# Side-chain swaps in a nanobody modelled against a FeoA-like protein

The target was the ferrous iron transporter FeoA-like domain-containing protein from Lactobacillales.

Target sequence: MKLLELKLKEEAVIKKVAHPDEQMNQRLLDLGFYAGGRVKMVLISPKKDPKAYEVRGTVIAIRNDDAKYIEVEVEE

Starting nanobody binder, numbered sequentially along the chain: DVQLVESGGGLVQAGGSLRLSCAASGFTFSDYDMYWGRQAPGKGREWVSGILEGFKYRYYASSVKGRFTISRDNAKNTLYLQMNNLKPEDTALYYCATNGFSFFGSIPGGLYWGQGTQVTVSS

Structure prediction before any mutation:
């Protein structure tokens, strides 16, 4: 599933990060969005875009147009 | 060009306080999320606190929650970190950063960091 499809407080493991803009892809990696990394959706804006995610010890807001390139798997 | 310049570090006794400043330029400061990170000697970098402008939200690492306060003054393009009840474990090089995202746009390029300001807490 895509990162933006996480529900509030839902946790997942990142499976793939493949943003078509190479600079944006590197920025996501530097922020902690990488395969095997853990992520939790923690804030949602009124229009449901952007959303904020807890990753690698901080909270990062990501627009849905960028979050759609991050694939995750929800842990049960 | 995006520039972030930290100041306000120094040597302080355990239990003491410092206020860090980060002067920002080269972007519309008020629109962007801002963060403090740190790196202790012999350790990896860790995030300390963040201020997510569009969510009106402040984040703190568990190790500093209740002792550190992040704030910003958009008229002065300045980010602050008030550090109270400092401990030797807080000794680190402190960086401010922006991830370049906002509700309303993004800065081109990658993640931006300042050069850092040293905080040393003696027992």
């Amino acid at each position: 599933m895509k990162l933006l499809e996480l529900k509030l407080k839902e946790e997942a493991v990142i499976k793939k990060v493949a943003h078509p803009d190479e600079q944006m892809n590197q920025r996501l990696l530097d922020l902690g969005f990488y395969a095997g990394g853990r992520v939790k959706m923690v804030l949602i804006s009124p229009k449901k875009d952007p959303k904020a995610y807890e990753v690698r010890g901080t909270v990062i807001a990501i627009r849905n147009d960028d979050a759609k390139y991050i694939e995750v798997e929800v842990e049960e | 060009d995006v520039q972030l310049v930290e100041s306000g570090g120094g040597l302080v006794q355990a239990g003491g306080s410092l206020r860090l400043s980060c002067a920002a330029s080269g972007f519309t400061f008020s629109d962007y999320d801002m963060y403090w990170g740190r790196q202790a000697p012999g350790k990896g970098r860790e995030w300390v606190s963040g201020i997510l402008e569009g969510f009106k939200y402040r984040y703190y690492a568990s190790s500093v929650k209740g002792r550190f306060t992040i704030s910003r003054d958009n008229a002065k393009n300045t980010l602050y970190l008030q550090m109270n009840n400092l401990k030797p474990e807080d000794t680190a090089l402190y960086y401010c950063a922006t991830n370049g995202f906002s509700f309303f746009g993004s800065i081109p390029g990658g993640l931006y960091w300042g050069q850092g300001t040293q905080v040393t807490v003696s027992s």

Every structure and every effect on binding reported here came from computation rather than experiment.

## 1. F101→M and L111→I

Predicted binding after F101→M and L111→I, both in the binder's CDR3 loop, was much stronger than that of the starting design. F101 had packed against target M24, R27 and I62, and methionine kept M24 and R27. I111 retained the leucine's contact with target L31 and also reached D30, while a backbone hydrogen bond to target R27 shifted from binder G109 to G110. A flexible methionine and a β-branched isoleucine may have fitted this helical surface better, although this mutant could not separate their contributions. It became the current lead.

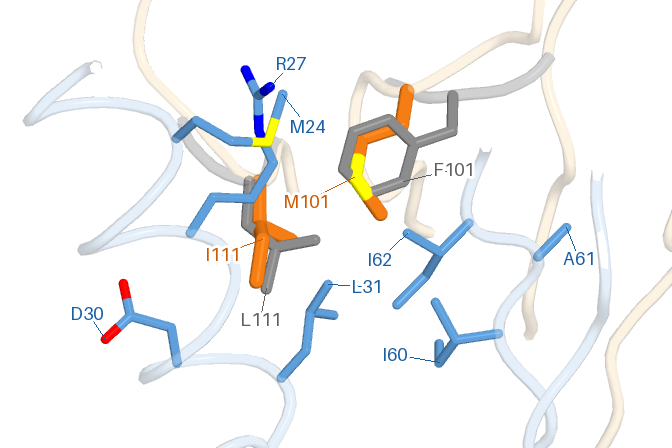
F101→M and L111→I near target M24, R27, D30, L31 and I62, with old side chains in gray, new ones in orange and target residues in blue. Each close-up shows one of several predicted models, with close polar atoms joined by dashes; the text counts only contacts that most of the models share.

## 2. G100→L and I111→L

Against the current lead, the computed outcome for the CDR3 swaps G100→L and I111→L was a large loss. G100 had only grazed target R27, and leucine there found no stable partner. Restoring L111 gave up target D30. Binder N99 and I107 also lost their backbone hydrogen bonds to R27, and N99 came away from target L31. Added bulk at position 100 may have distorted the loop, but the reversion could have contributed too. Neither swap was kept.

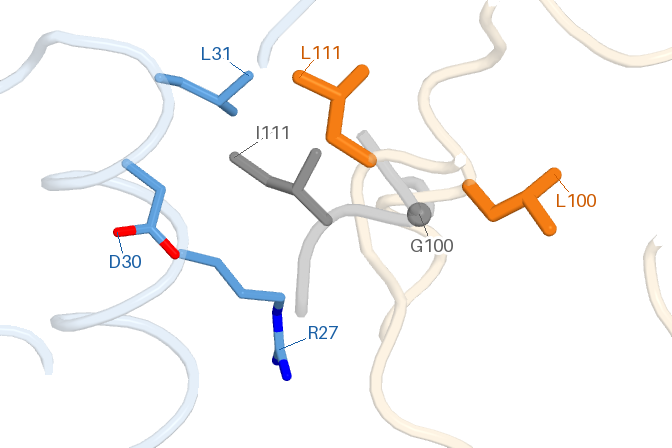
G100→L and I111→L with target R27, D30 and L31.

## 3. Y35→L and Y57→F

Once Y35→L in CDR1 and Y57→F in CDR2 were introduced, the modelled interaction weakened. Y35 had hydrogen-bonded to the backbone of target V59 and rested against I60. The shorter leucine, with no hydroxyl, only brushed target T58 and I60, and binder W47 lost contact with target G57. Because F57 preserved the packing against target L43 and V59, position 35 was the likelier source of the loss. The lead was unchanged.

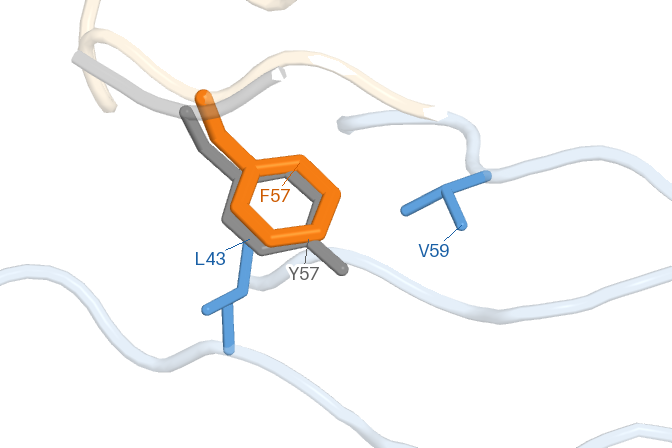
Y57→F beside target L43 and V59.

## 4. S106→R and G109→K

The mutant carrying S106→R and G109→K in CDR3 was predicted to bind far worse. Where serine had skimmed target M24 and R27, arginine packed against M24 and formed a salt bridge with target D66. The backbone hydrogen bond from position 109 moved from target Q23 to R27, and binder W47 parted from target G57. The new salt bridge was not enough, perhaps because replacing glycine restricted the loop's shape. Both swaps were discarded.

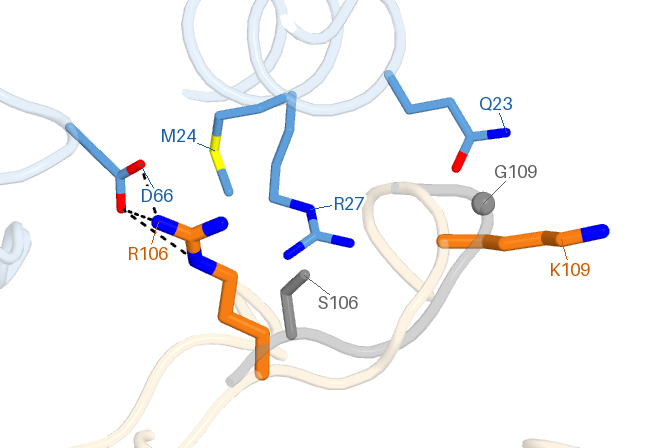
S106→R and G109→K with target Q23, M24, R27 and D66.

## 5. P108→A and G110→S

With P108→A and G110→S in CDR3, the binder fell far short of the current lead in predicted binding. P108 had lain at the fringe of target Q23 and R27, and the G110 backbone had hydrogen-bonded to R27. The mutant could not be placed reliably on the target, so its contacts were unknown. Proline restrains a backbone and glycine permits unusual turns, so either swap might have disturbed the loop. Neither was retained.

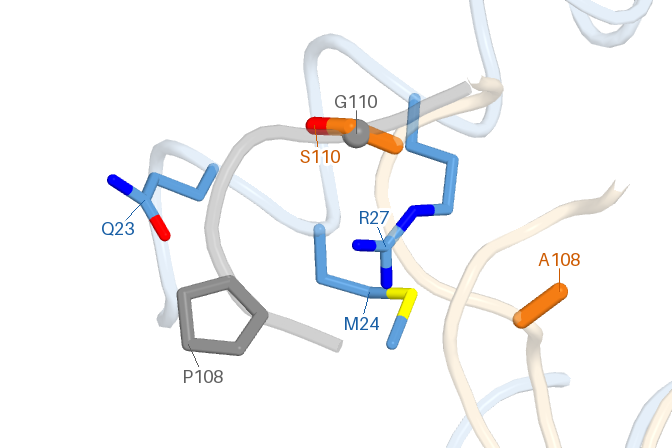
P108→A and G110→S laid onto the earlier design's pose, near target Q23, M24 and R27.

## 6. L52→V and Y59→L

Computed binding after the CDR2 swaps L52→V and Y59→L was much weaker. L52 had rested on target V59, while Y59 had covered target G57, T58 and V59 and hydrogen-bonded to the G57 backbone. No dependable complex emerged for the mutant. Both replacements were smaller and the tyrosine hydroxyl was gone, which plausibly left this strand and its adjoining loop poorly covered. The lead stood.

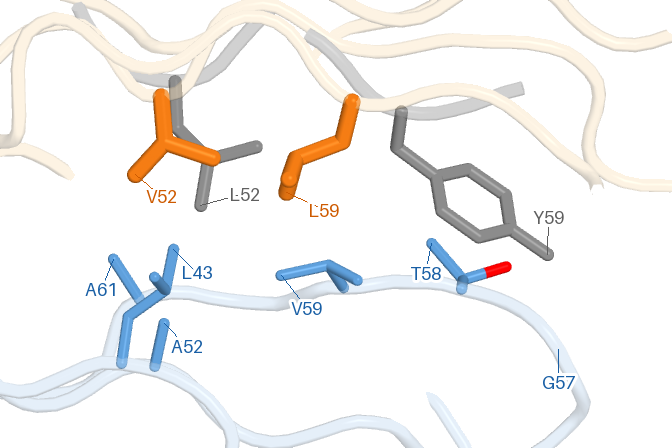
L52→V and Y59→L with target L43, G57, T58 and V59.

## 7. N99→W and M101→W

The predicted outcome for N99→W and M101→W in CDR3 was a large loss relative to the current lead. N99 had contacted target L31 and made a backbone hydrogen bond to R27, and M101 had lain against target M24 and R27. The mutant's binding position was uncertain. Two tryptophans may have been too bulky to fit against the helix, though neither could be blamed alone. The pair was dropped.

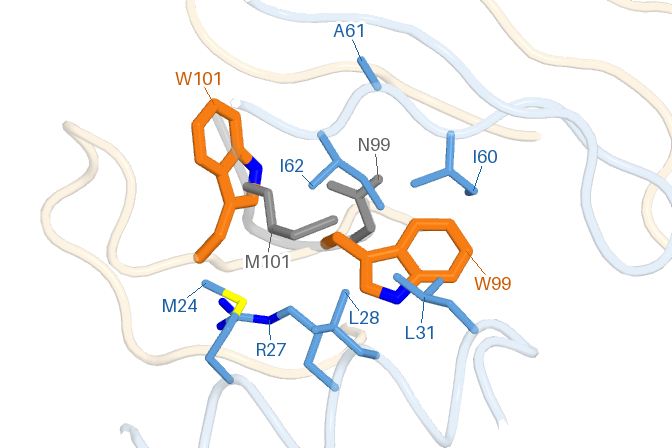
N99→W and M101→W laid onto the earlier design's pose, near target M24, R27, L28 and L31.

## 8. Y35→R

With Y35→R introduced in CDR1, the predicted interaction weakened. Arginine preserved the hydrogen bond to the backbone of target V59 and added another to T58, but gave up the tyrosine's packing against I60. Binder G110 also lost its hydrogen bond to target R27. As with the earlier leucine, contact with I60 had suffered, suggesting that the ring supplied nonpolar packing that extra hydrogen bonding could not replace. Y35 was retained.

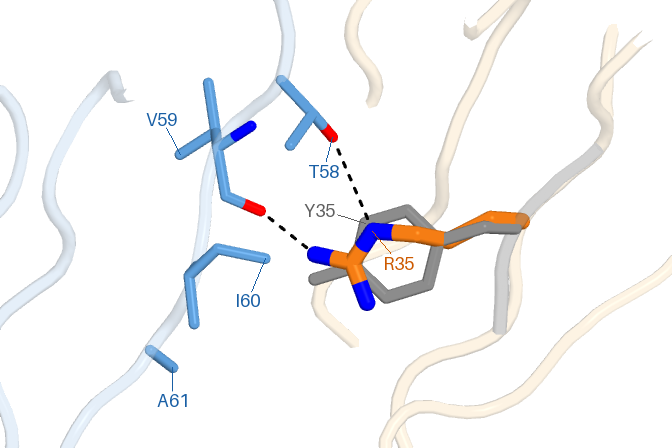
Y35→R beside target T58, V59, I60 and A61.

## 9. I107→W and I111→G

For the CDR3 mutant with I107→W and I111→G, modelled binding was far worse. W107 lost the backbone hydrogen bond to target R27, and G111 had no side chain to cover target D30 and L31. Binder Y112 gained contact with R27 and D30, and M101 reached target I62, but binder N99 released R27 and L31, and W47 left target G57. The loop appeared to have settled into a poorer arrangement, and both swaps were set aside.

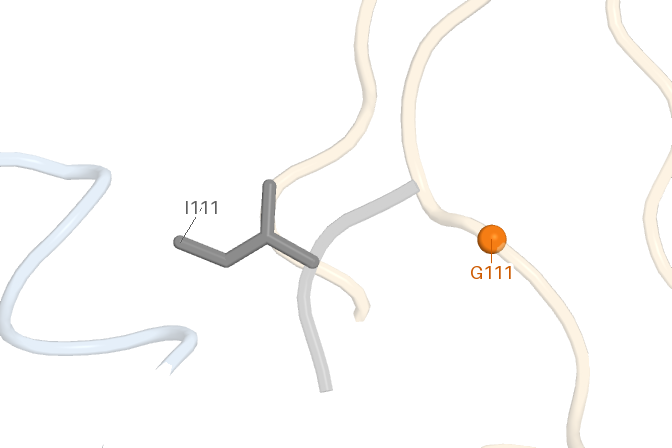
I111→G, with the old binder laid onto the new pose and no target residue close enough to be drawn.

## 10. M101→F

Assessed with the CDR3 reversion M101→F, the binder underperformed the current lead in predicted binding. Phenylalanine kept the methionine's contacts with target M24 and R27 and added L31 and I60. However, binder W47 lost its packing against target G57, and G110 its hydrogen bond to R27. This mutant isolated a benefit of methionine when I111 was present, possibly because a flexible chain was easier to accommodate than a rigid ring. M101 stayed.

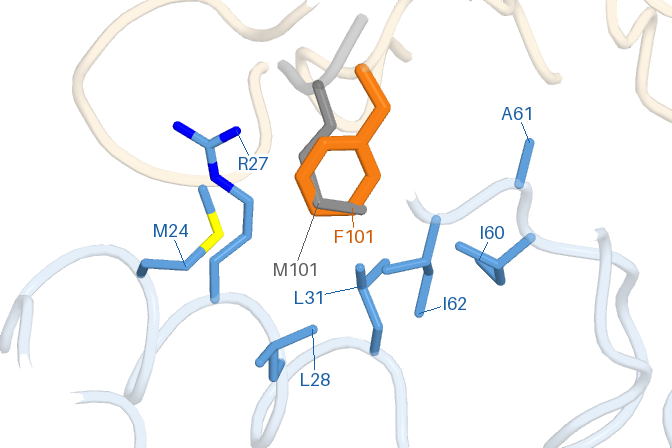
M101→F among target M24, R27, L31, I60 and I62.

## 11. Y57→A and P108→D

Binding after Y57→A in CDR2 and P108→D in CDR3 was predicted to be weaker. Y57 had packed against target L43 and V59, whereas alanine scarcely reached L43. Aspartate, like proline before it, remained peripheral to target Q23 and R27. Uncovering the hydrophobic strand residues was the more visible explanation, although removing proline might also have loosened the loop. Neither swap was carried forward.

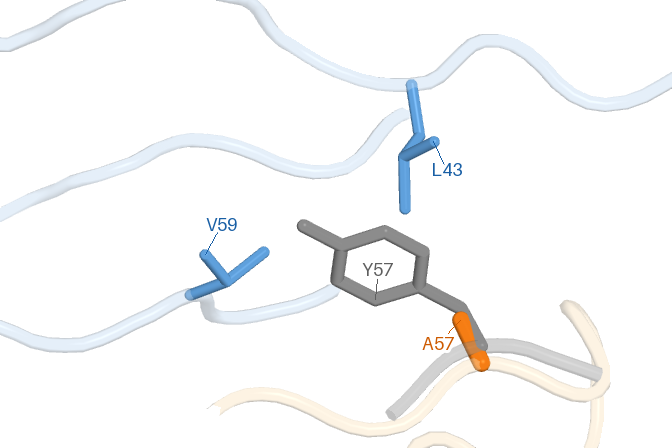
Y57→A beside target L43 and V59.

## 12. F104→E

Compared with the current lead, F104→E in CDR3 gave a large computed loss. Phenylalanine had made only glancing contact with target R63, and glutamate placed a negative charge near target D65, where repulsion was likely. Binder N99 gained a hydrogen bond to the target A61 backbone, and M101 reached target L28 and L31. Meanwhile, binder W47 and Y59 lost packing against target G57, and Y59 against V59, suggesting a shift across the interface. The swap was rejected.

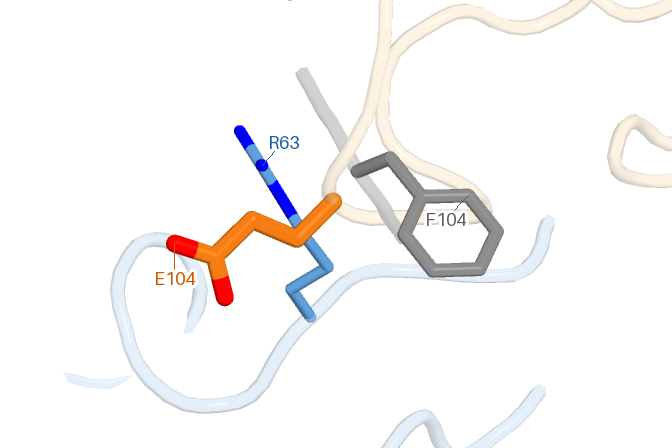
F104→E near target R63.

## 13. G110→Q

Once G110→Q was introduced in CDR3, the modelled interaction weakened sharply. The glycine backbone had hydrogen-bonded to target R27, but the glutamine mutant gave no trustworthy structure for comparison. Together with the earlier mutant containing S110, this suggested that the loop needed glycine's small size or backbone freedom here. The lead kept G110.

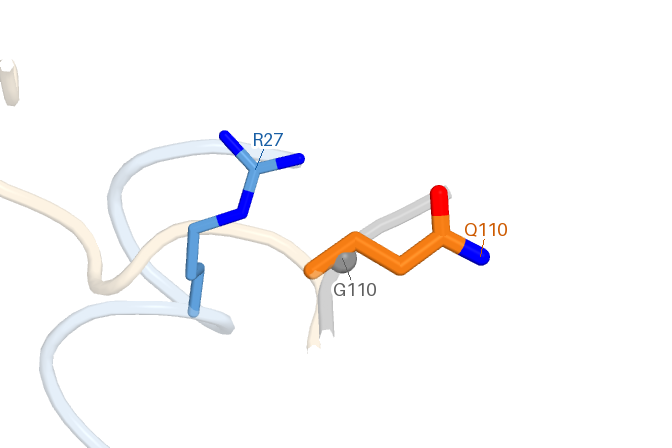
G110→Q laid onto the earlier design's pose, beside target R27.

## 14. D33→G and I107→V

The mutant combining D33→G in CDR1 with I107→V in CDR3 was computed to bind far worse. D33 had been in marginal contact with target A61, and I107 had hydrogen-bonded to target R27 through its backbone. The mutant had no reliable bound position, and these modest earlier contacts did not explain so large an effect. Neither swap was adopted.

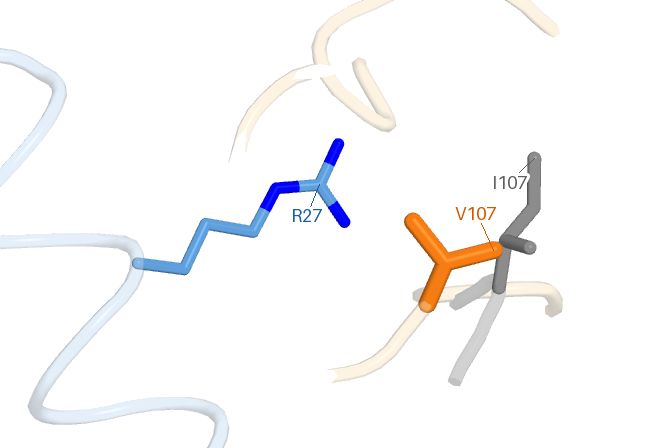
I107→V near target R27.

## 15. F104→P

Carrying F104→P in CDR3, the binder was predicted to perform far below the current lead. Proline packed against target R63, which phenylalanine had only grazed. Binder M101 gained target L28 and a backbone hydrogen bond to R63. Binder N99 exchanged target R27 and L31 for a hydrogen bond to the A61 backbone, and W47 lost target G57. Since glutamate and proline both rearranged distant contacts, F104 may have supported the loop's shape. It was retained.

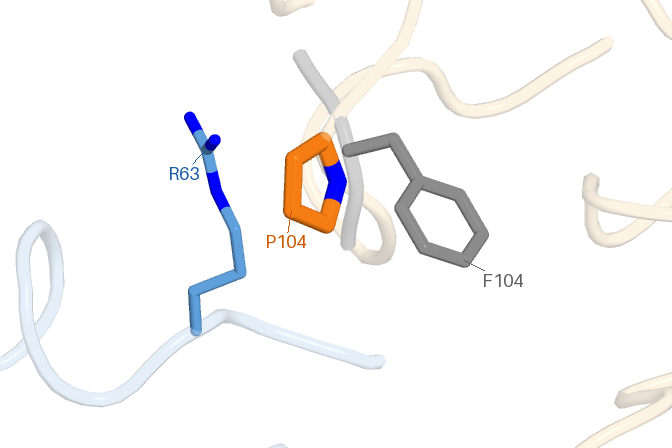
F104→P near target R63.

## 16. Y35→H and F55→L

Predicted binding after Y35→H in CDR1 and F55→L in CDR2 was much weaker. Y35 had engaged target V59 and I60, and F55 had occupied a broad site formed by target L43, I44, S45, P50, K51, A52 and A61. The mutant could not be positioned with confidence. The smaller side chains probably filled these sites less well, but their effects were inseparable. The lead was unchanged.

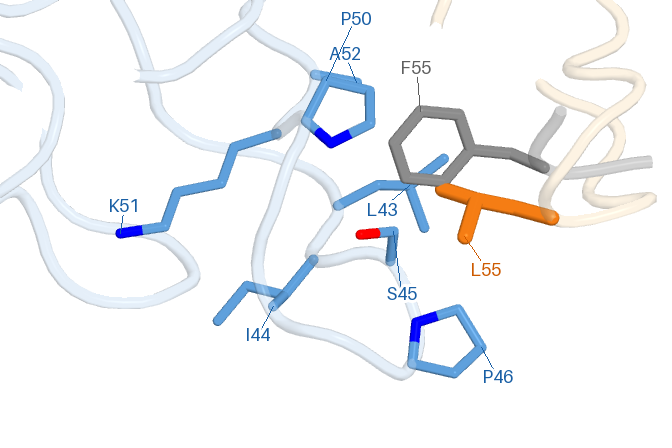
F55→L among target L43, I44, S45, P50, K51 and A52.

## 17. F55→Y

The modelled outcome for F55→Y in CDR2 was a loss against the current lead. Tyrosine kept most of the phenylalanine's packing and hydrogen-bonded to the backbones of target P50 and K51, but no longer packed against K51 or A61. Burying a hydroxyl requires both room and the removal of water, and these costs may have outweighed the new bonds. F55 remained.

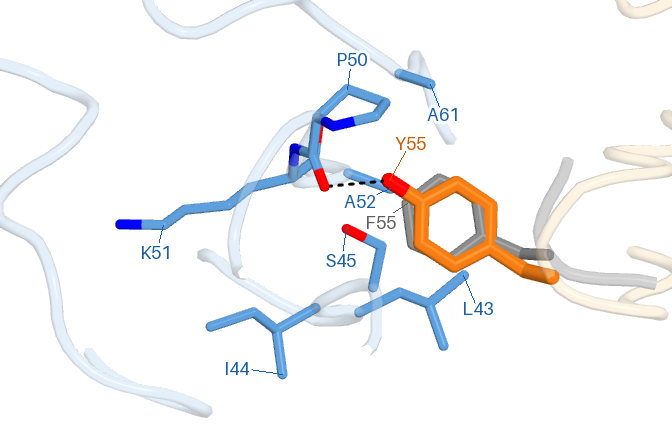
F55→Y among target L43, S45, P50, K51, A52 and A61.

## 18. I107→L

Once I107→L was introduced in CDR3, the predicted interaction strengthened. Leucine kept the backbone hydrogen bond to target R27, while binder G110 lost its own bond to that residue, which was therefore dispensable here. The contacts did not explain the gain, although moving the side-chain branch away from the backbone might have eased the loop's conformation. This mutant became the current lead.

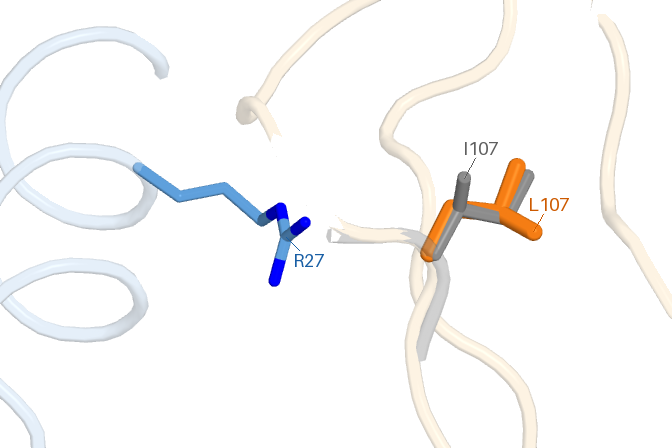
I107→L beside target R27.

## The best design and what the predictions favored

The best design carried F101→M, I107→L and L111→I. Its interface was modelled with confidence, and it was predicted to bind far better than the starting nanobody.

Final sequence: DVQLVESGGGLVQAGGSLRLSCAASGFTFSDYDMYWGRQAPGKGREWVSGILEGFKYRYYASSVKGRFTISRDNAKNTLYLQMNNLKPEDTALYYCATNGMSFFGSLPGGIYWGQGTQVTVSS

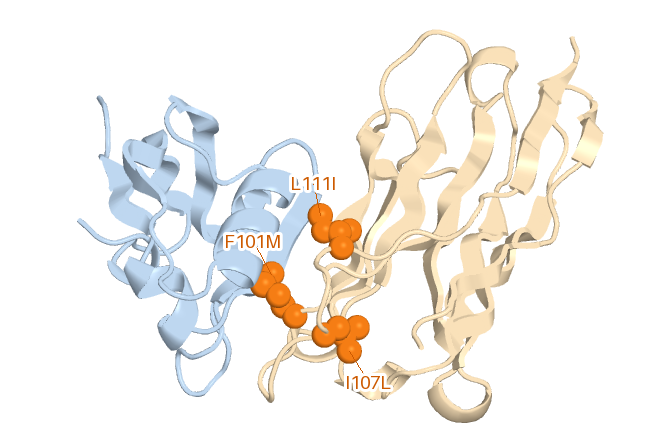
The whole final complex, with the target in pale blue, the binder in pale orange and the side chains that differ from the start as orange spheres.

Along the target's strands and adjoining loops, the predictions favored large, mostly aromatic binder side chains. Y35 and Y59 combined packing with hydrogen bonds to the target backbone at V59 and G57, respectively. Framework W47 covered target G57 and T58, while binder L52 and Y57 met target V59. The broad site around target L43 and P50 preferred phenylalanine to tyrosine at binder position 55.

Against the target's helical surface, the favored CDR3 had medium-sized aliphatic side chains, with M101 on target M24 and R27, I111 on target D30 and L31, and leucine at 107. The backbones of binder N99 and L107 held target R27, that of G109 held target Q23, and F103 met target D49, P50 and R63. Binder F104 and G110 appeared to matter for loop shape, and paired swaps gave weaker support for keeping G100 and G109.

The predictions argued against shrinking the strand-facing aromatics, adding bulk within CDR3, or placing a negative charge near target D65. They also favored preserving the existing fit over adding hydrogen bonds or a salt bridge at its expense.